Student: The target is the N-terminal domain of Moloney murine leukemia virus integrase: MIENSSPYTSEHFHYTVTDIKDLTKLGAIYDKTKKYWVYQGKPVMPDQFTFELLDFLHQLTHLSFSKMKALLERSHSPYYMLNRDRTLKNITETCKACAQVNASKSLEHHHHHH

The starting minibinder is: QDESLEEIAAAFLAWFPQFFRDNMAELLEDMFEEYEEDGPGGDDAEFAALRQALADQMRERFRRFMEYFRRRIERRRRRDADDQ

Backbone model:
């Protein structure tokens, strides 16, 4: 049996080629001693791990983009989350559960008007 | 210090549980703002029981997420030790 989980699972904490391009454009610095990227004095959380964390938080709570962003801004996170706001916006805008609730509320308001 | 992306993961395991505990009450309030807009007034005991059940569910889902994450790190550490 070929072990599929070992190298691919651990890569959630590695920077992809795309991450490195994004970090270079930001002016982030690679710390060769610690072997991670630093931006604004914080270790950078790679894009894939940022997605997994934000998706978990949204699926747990279904909070809006604005409420999620406010939560994250007050969190005192020790990390800079790569592509945080873009990723969060995508998660909240594509969430099916939120879309179903919003559609239901829209129908209720239309019905009440009549 | 010899640090790696696994060190970033370990720092996350130290930070994220505290972040979750510190924000749990506010997360519940934000969720219940949407429920209270649509819900009728139930008695306080029923509402409190629903709130507690939701909090318990959030804690259990959080626990499972953290366990999944710890297992991934442990598998990586075993492979690295075997390669030495």
């Amino acid at each position: 049996m070929i072990e599929n989980s070992s190298p691919y699972t651990s890569e959630h904490f590695h920077y992809t080629v795309t991450d490195i391009k994004d970090l270079t454009k930001l002016g982030a610095i690679y710390d060769k001693t610690k072997k991670y990227w630093v931006y604004q004095g914080k270790p950078v959380m790679p894009d894939q791990f940022t997605f997994e964390l934000l998706d978990f938080l949204h699926q747990l709570t279904h909070l809006s983009f604005s409420k999620m962003k406010a939560l994250l801004e007050r969190s005192h996170s020790p990390y800079y989350m790569l592509n945080r706001d873009r990723t969060l916006k995508n998660i909240t805008e594509t969430c099916k559960a939120c879309a179903q609730v919003n559609a239901s509320k829209s129908l209720e308001h239309h019905h009440h008007h009549h | 210090q010899d640090e790696s992306l696994e060190e970033i993961a370990a720092a996350f395991l130290a930070w994220f549980p505290q972040f979750f505990r510190d924000n749990m009450a506010e997360l519940l309030e934000d969720m219940f703002e949407e429920y209270e807009e649509d819900g009728p007034g139930g008695d306080d005991a029923e509402f409190a029981a629903l709130r507690q059940a939701l909090a318990d569910q959030m804690r259990e889902r959080f626990r499972r997420f953290m366990e999944y994450f710890r297992r991934r790190i442990e598998r990586r550490r075993r492979r690295d030790a075997d390669d030495q």

Tutor: Every structure and binding outcome here comes from computation, and none from measurement.

Student: Is there any binding benefit from Ile8→Phe in the binder?

Tutor: Yes, a predicted benefit, so it is kept. In the first helix, Ile8 touches the target's Tyr36 and Tyr79. Phe8 retains the backbone hydrogen bond to Tyr79 and also reaches target Phe13, Pro43, Val44, Met45 and Phe49. The larger ring probably fills this hydrophobic pocket better.

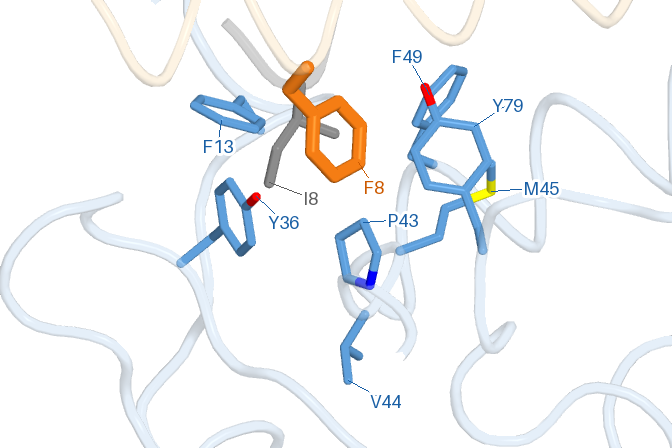
Ile8→Phe among target Tyr36, Met45, Phe49 and Tyr79, with the old side chain gray, the new one orange and target residues blue. Here and below, any dashes link polar atoms that lie close in one sampled model; a bond that most other predictions lack is treated as absent in the text.

Student: Is the Gln1→Ser + Ser4→Gly mutant predicted to bind more weakly than the best design so far, or more strongly?

Tutor: More strongly, most likely, and both mutations stay. Position 1 has no lasting contact either way. Ser4 hydrogen-bonds to the backbone of target Lys34, whereas Gly4 only grazes Lys34 and Tyr36. The contacts don't explain the predicted gain.

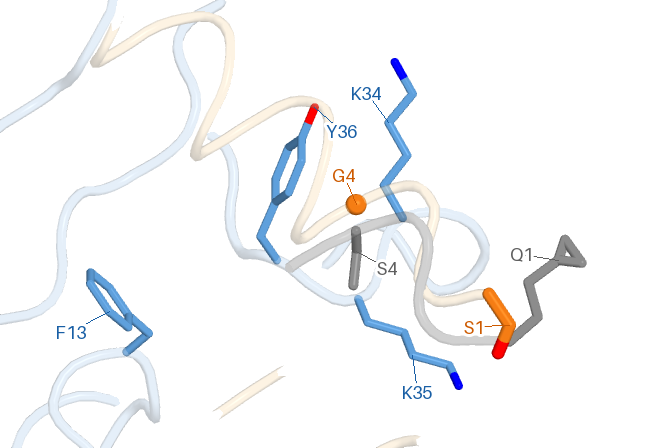
Gln1→Ser + Ser4→Gly, with target Lys34 and Tyr36.

Student: After Glu34→Gln + Phe69→Met + Arg76→Leu, does binding go down?

Tutor: No, predicted binding goes up, and all three carry forward. Glu34 has no stable partner, but Gln34 hydrogen-bonds to the backbone of target His62 and Ser64 and touches Leu63. In the second helix, Met69 keeps target Phe49 and trades Phe13 for His12, while Leu76 rests on Phe13, which Arg76 only skims. An amide donor and a hydrophobic leucine suit those spots, though the credit can't be divided.

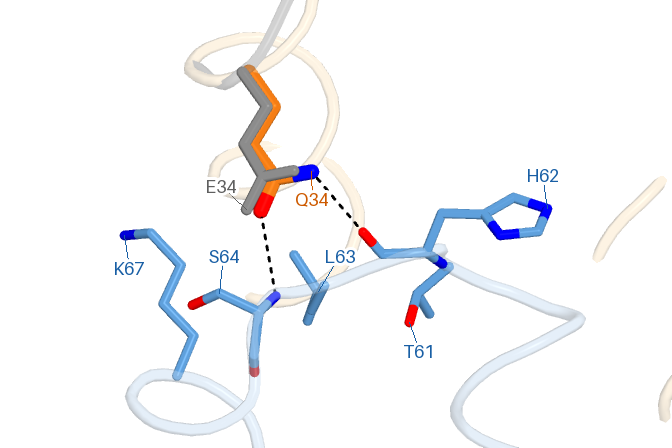
Glu34→Gln beside target His62, Leu63 and Ser64.

Student: True or false: Glu7→Met + Phe19→Leu + Gln34→Lys would outperform the best design so far.

Tutor: False, it is predicted to underperform. Met7 still touches target Lys34 but lacks the salt bridge. Leu19 keeps target Leu71 and Ser75 but loses Leu57, and the binder's new Lys34 gives up the glutamine's backbone hydrogen bonds. Several losses could contribute.

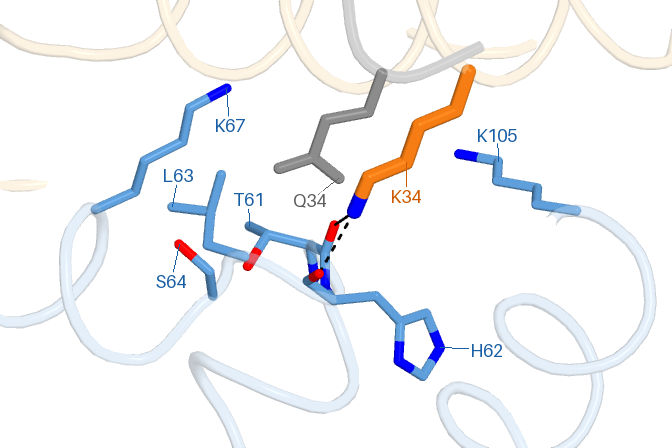
Gln34→Lys, with target His62, Ser64 and Lys105.

Student: Is Phe65→Leu likely to strengthen binding?

Tutor: No, it is predicted to weaken it greatly. Phe65, in the second helix, lies against target Leu53 and Phe56, while leucine reaches only Phe56. The broad ring seems necessary to cover both.

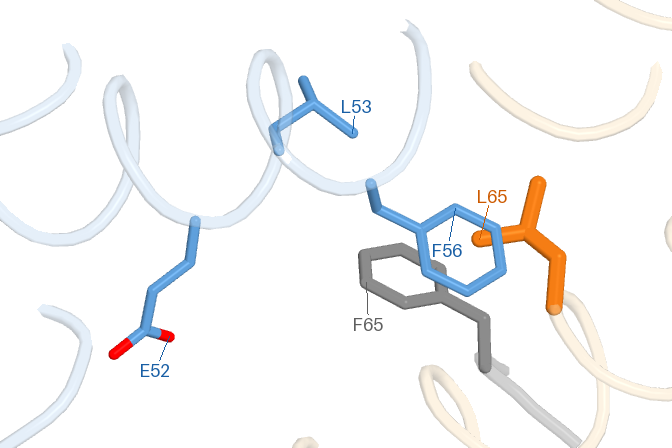
Phe65→Leu beside target Leu53 and Phe56.

Student: So if I introduce Asp2→Arg + Phe65→Val + Leu76→Ala, does binding go down?

Tutor: Yes, it drops sharply in the prediction. No reliable bound arrangement emerges, so the new contacts are unknown. Shrinking the side chains that cover target Leu53, Phe56 and Phe13 is a plausible cause.

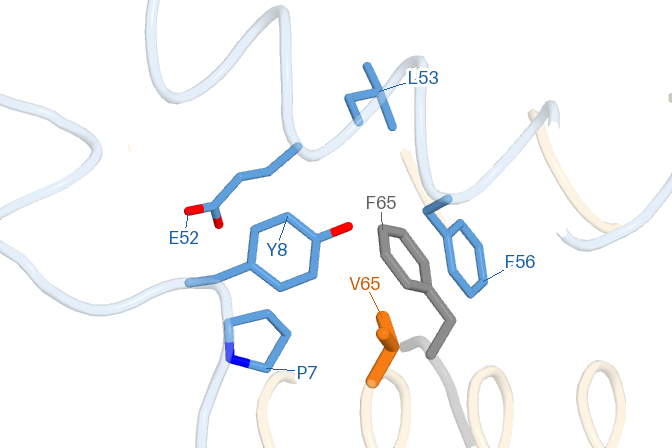
Phe65→Val, with target Leu53 and Phe56.

Student: Any binding benefit from Asp2→Asn?

Tutor: No predicted benefit and no harm, so Asp2 stays. This loop residue brushes target Lys34 before and His12 after, and seems too peripheral to matter much.

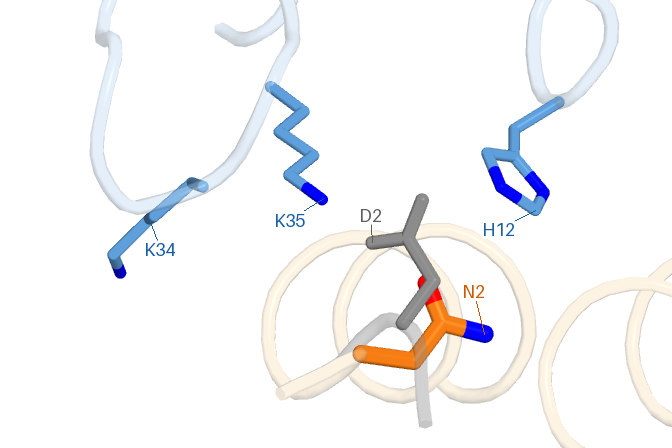
Asp2→Asn, with target His12 and Lys34.

Student: Is the Met58→Trp + Arg61→Val mutant expected to bind more weakly or more strongly?

Tutor: Much more weakly, most likely. Both positions still touch target Leu60, with Trp58 adding Thr61 and Val61 adding Phe56. But valine cannot make the arginine's hydrogen bond to the backbone of target Gln59, and binder Asp30 and Met31 lose contacts. The bulky tryptophan may be crowding that region.

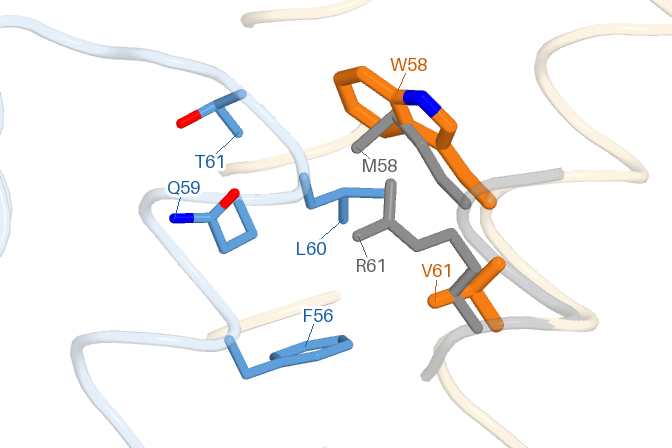
Met58→Trp + Arg61→Val near target Phe56, Gln59, Leu60 and Thr61.

Student: After Phe8→Tyr + Phe12→Trp + Arg61→Leu, does binding go down?

Tutor: Yes, predicted binding falls steeply. Tyr8 gains target His14 but loses Phe13, Val44, Met45 and Phe49. Trp12 keeps target Tyr79 but leaves Phe49 and Leu53, and Leu61 lacks the bond to Gln59. Larger, more polar rings may fit this hydrophobic surface poorly, though no mutation is isolated.

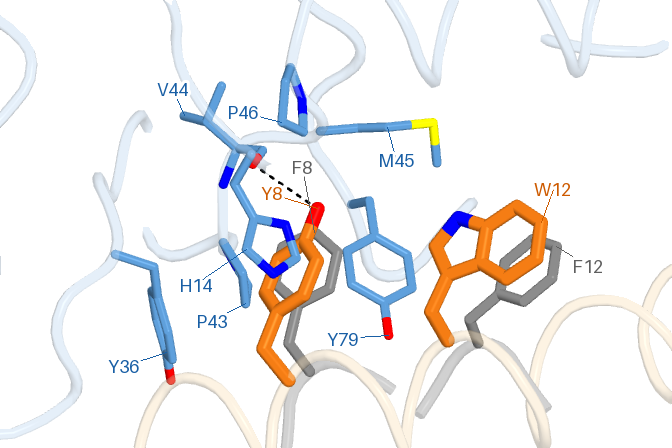
Phe8→Tyr + Phe12→Trp among target His14, Tyr36, Met45 and Tyr79.

Student: True or false: Glu7→Tyr + Glu26→Trp + Arg72→Gln would outperform the best design so far.

Tutor: False, it is expected to fall far short. Salt bridges to target Lys34, Arg74 and Glu52 give way to contacts with Tyr36, Leu71 and Phe13, respectively. Arg72's hydrogen bond to target His12 also goes, and the binder shifts position. The neutral side chains apparently can't make up for the combined loss.

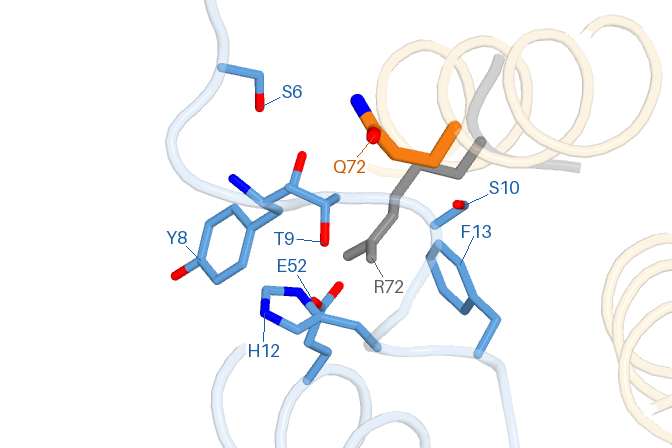
Arg72→Gln near target His12, Phe13 and Glu52.

Student: Is Leu27→Ala + Phe62→Leu likely to strengthen binding?

Tutor: No, it is expected to weaken it a great deal. Leu27 rests on target Leu71 and Phe62 on target Phe56, whereas the smaller replacements hardly reach the target. They likely leave hydrophobic gaps along both helices.

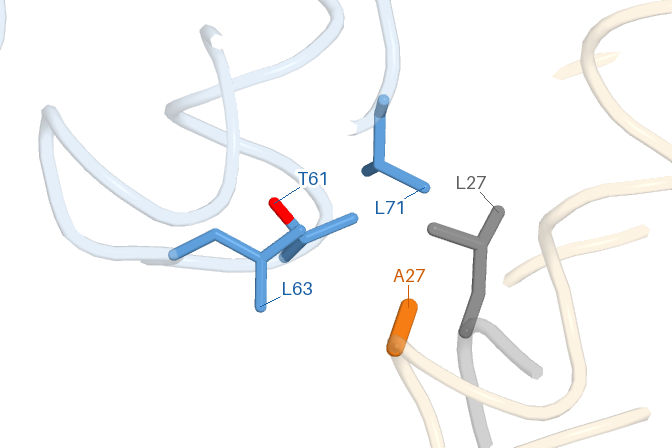
Leu27→Ala, with target Thr61, Leu63 and Leu71.

Student: If I introduce Ala9→Met + Arg77→Met, does binding go down?

Tutor: No, it is predicted to rise, and this becomes the best design so far. Ala9 only grazes target Phe13, while the longer Met9 settles against Phe13 and Phe49. Position 77 has no persistent contact either way, so Met9 is the likelier contributor, though it isn't tested alone.

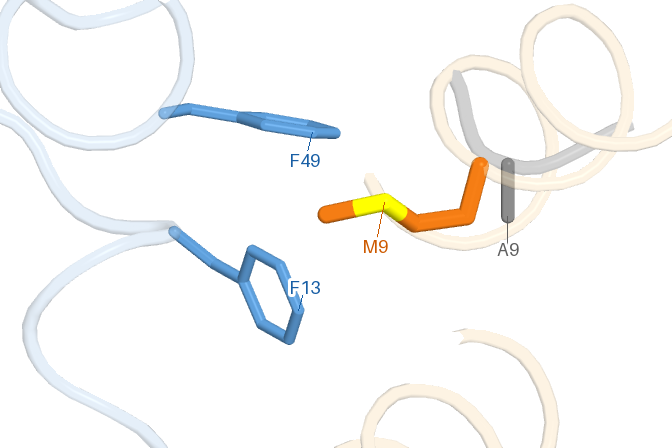
Ala9→Met beside target Phe13 and Phe49.

Student: Any binding benefit from Ala11→Gly + Ile73→Val?

Tutor: Neither benefit nor harm is predicted, so the pair isn't adopted. Position 11 still skims target Tyr79 and position 73 still touches Phe13. Trimming these edge positions seems tolerable.

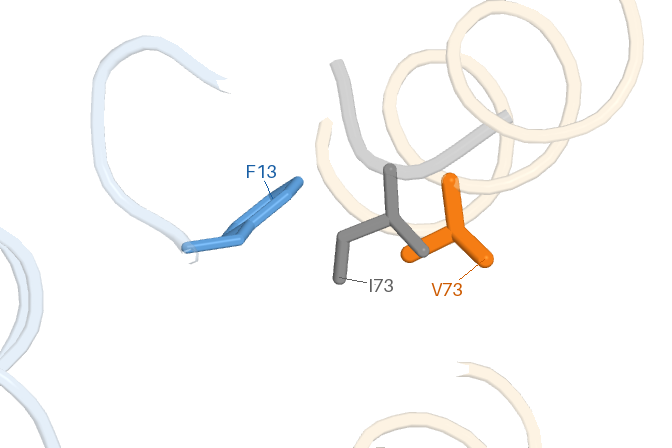
Ile73→Val beside target Phe13.

Student: Is the Ala11→Trp + Glu33→Gln mutant predicted to bind more weakly or more strongly?

Tutor: Far more weakly, most likely. Trp11 reaches target Met45, Pro78 and Tyr79, but Gln33 loses the salt bridge to Lys67. The binder shifts, and its Phe12 leaves target Phe49. The added bulk may displace better contacts than it creates.

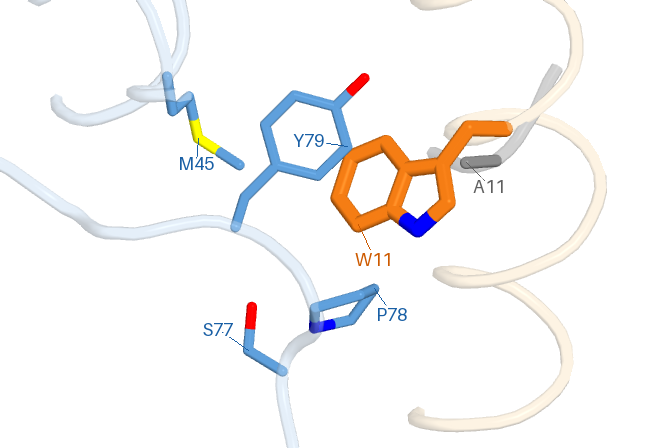
Ala11→Trp near target Met45, Pro78 and Tyr79.

Student: After Phe8→Ala + Phe62→Thr, does binding go down?

Tutor: Yes, by a large predicted margin. Ala8 keeps only target Tyr36 and the backbone bond to Tyr79, vacating most of the pocket. Thr62 still touches target Phe56 but offers less hydrophobic surface. The damage fits the earlier gain from Phe8, though either mutation could contribute.

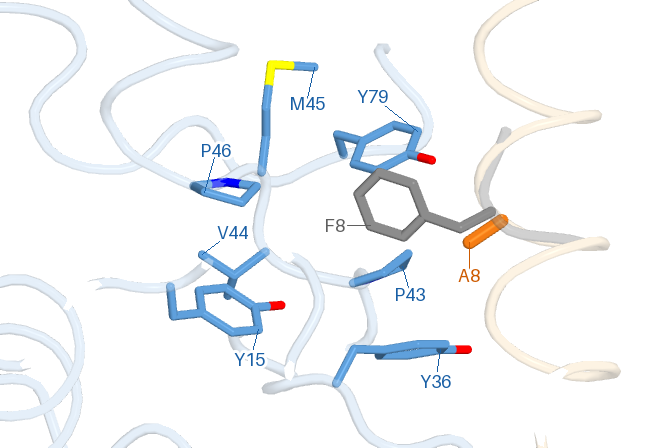
Phe8→Ala among target Tyr36, Pro43, Met45 and Tyr79.

Student: True or false: Glu7→Arg + Asp30→Leu + Asp82→Ala would outperform the best design so far.

Tutor: False, it is predicted to do worse. Arg7 puts a positive charge beside target Lys34, replacing attraction with likely repulsion. Leu30 touches target Leu63 and Lys67 as aspartate does, but without a charge to complement the lysine. Position 82 stays off the interface.

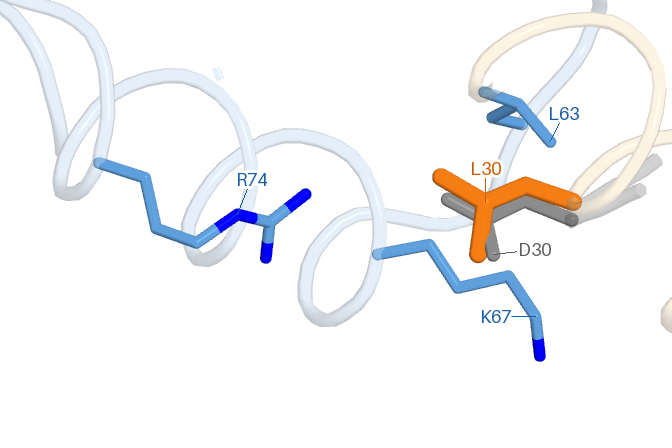
Asp30→Leu beside target Leu63 and Lys67.

Student: Is Phe65→Met likely to strengthen binding?

Tutor: No, the prediction is that it weakens it greatly. Like leucine, methionine keeps target Phe56 and loses Leu53. Hydrophobicity alone seems insufficient here without the ring's shape.

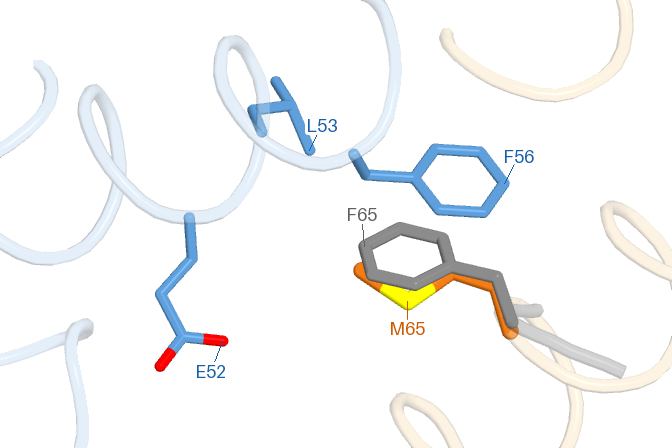
Phe65→Met beside target Leu53 and Phe56.

Student: If I introduce Asp30→Tyr, does binding go down?

Tutor: Yes, predicted binding drops. Tyr30 still touches target Leu63 and Lys67, but binder Leu27 loses target Leu71. As with the Leu30 mutant, a small acidic side chain may simply suit the spot beside Lys67 better.

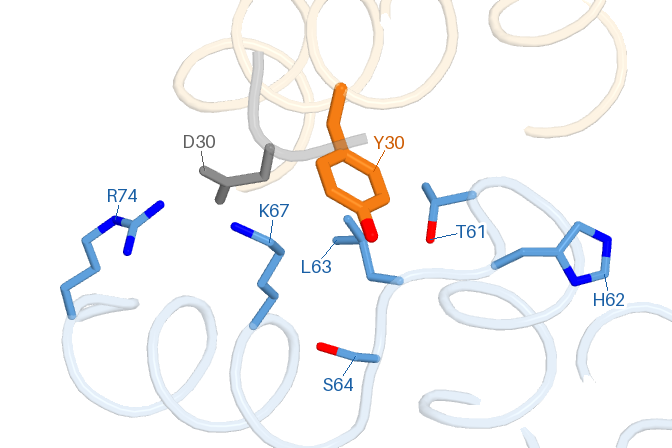
Asp30→Tyr beside target Leu63 and Lys67.

Student: Any binding benefit from Glu7→Leu + Arg78→Gln?

Tutor: No benefit and no harm in the prediction, so neither is kept. Position 78 makes no lasting contact, and Leu7 abandons the salt bridge to target Lys34. That bridge appears dispensable, so its loss alone is unlikely to explain the earlier setbacks.

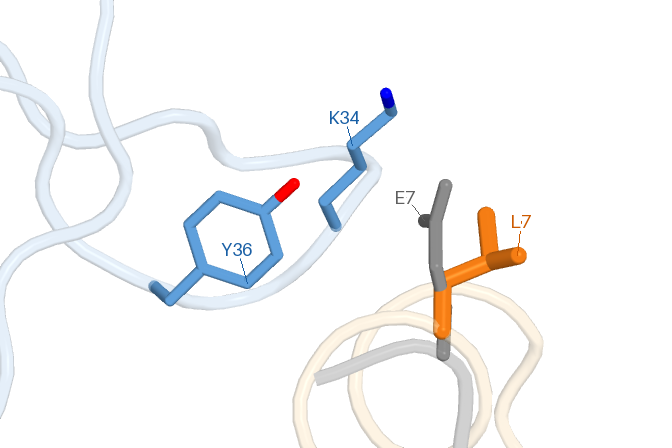
Glu7→Leu, with target Lys34 and Tyr36.

Student: Which design is best overall?

Tutor: The one carrying Gln1→Ser + Ser4→Gly + Ile8→Phe + Ala9→Met + Glu34→Gln + Phe69→Met + Arg76→Leu + Arg77→Met. It is predicted to bind far better than the starting design, with a confidently modelled interface.

Its sequence is: SDEGLEEFMAAFLAWFPQFFRDNMAELLEDMFEQYEEDGPGGDDAEFAALRQALADQMRERFRRFMEYMRRRIERLMRRDADDQ

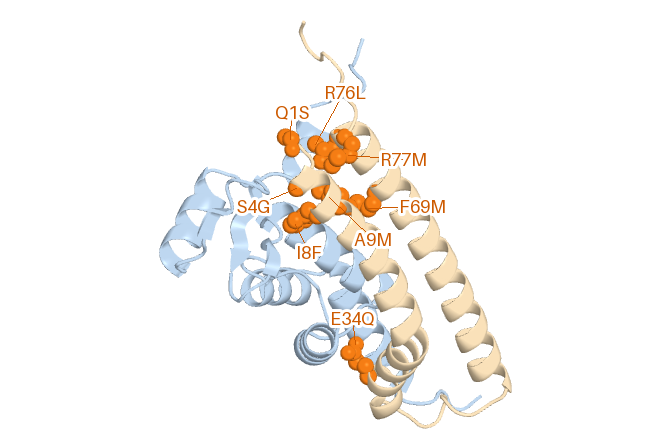
The final complex, with the target pale blue, the binder pale orange and side chains that differ from the start as orange spheres.

Student: What does this target want from a binder?

Tutor: The predictions favor a closely fitted hydrophobic face across both helices. The clearest needs are Phe8, in the pocket around target Tyr36, Met45 and Tyr79, and Phe65, across target Leu53 and Phe56. Binder Phe12, Phe19, Leu27 and Phe62 look worth keeping, as do Met9, Met69 and Leu76 around target Phe13 and Phe49, though they change only alongside other mutations. Binder Trp15 and Phe16 also make extensive contact but are never varied.

Around that face, the predictions favor matched polar partners: binder Gln34 and Arg61 to the target's backbone, Arg72 to target Glu52, Glu26 to target Arg74, and Asp30 and Glu33 beside target Lys67. They argue against shrinking the core side chains, replacing Asp30 with a larger neutral residue and, less certainly, adding tryptophan bulk or placing a positive charge next to target Lys34.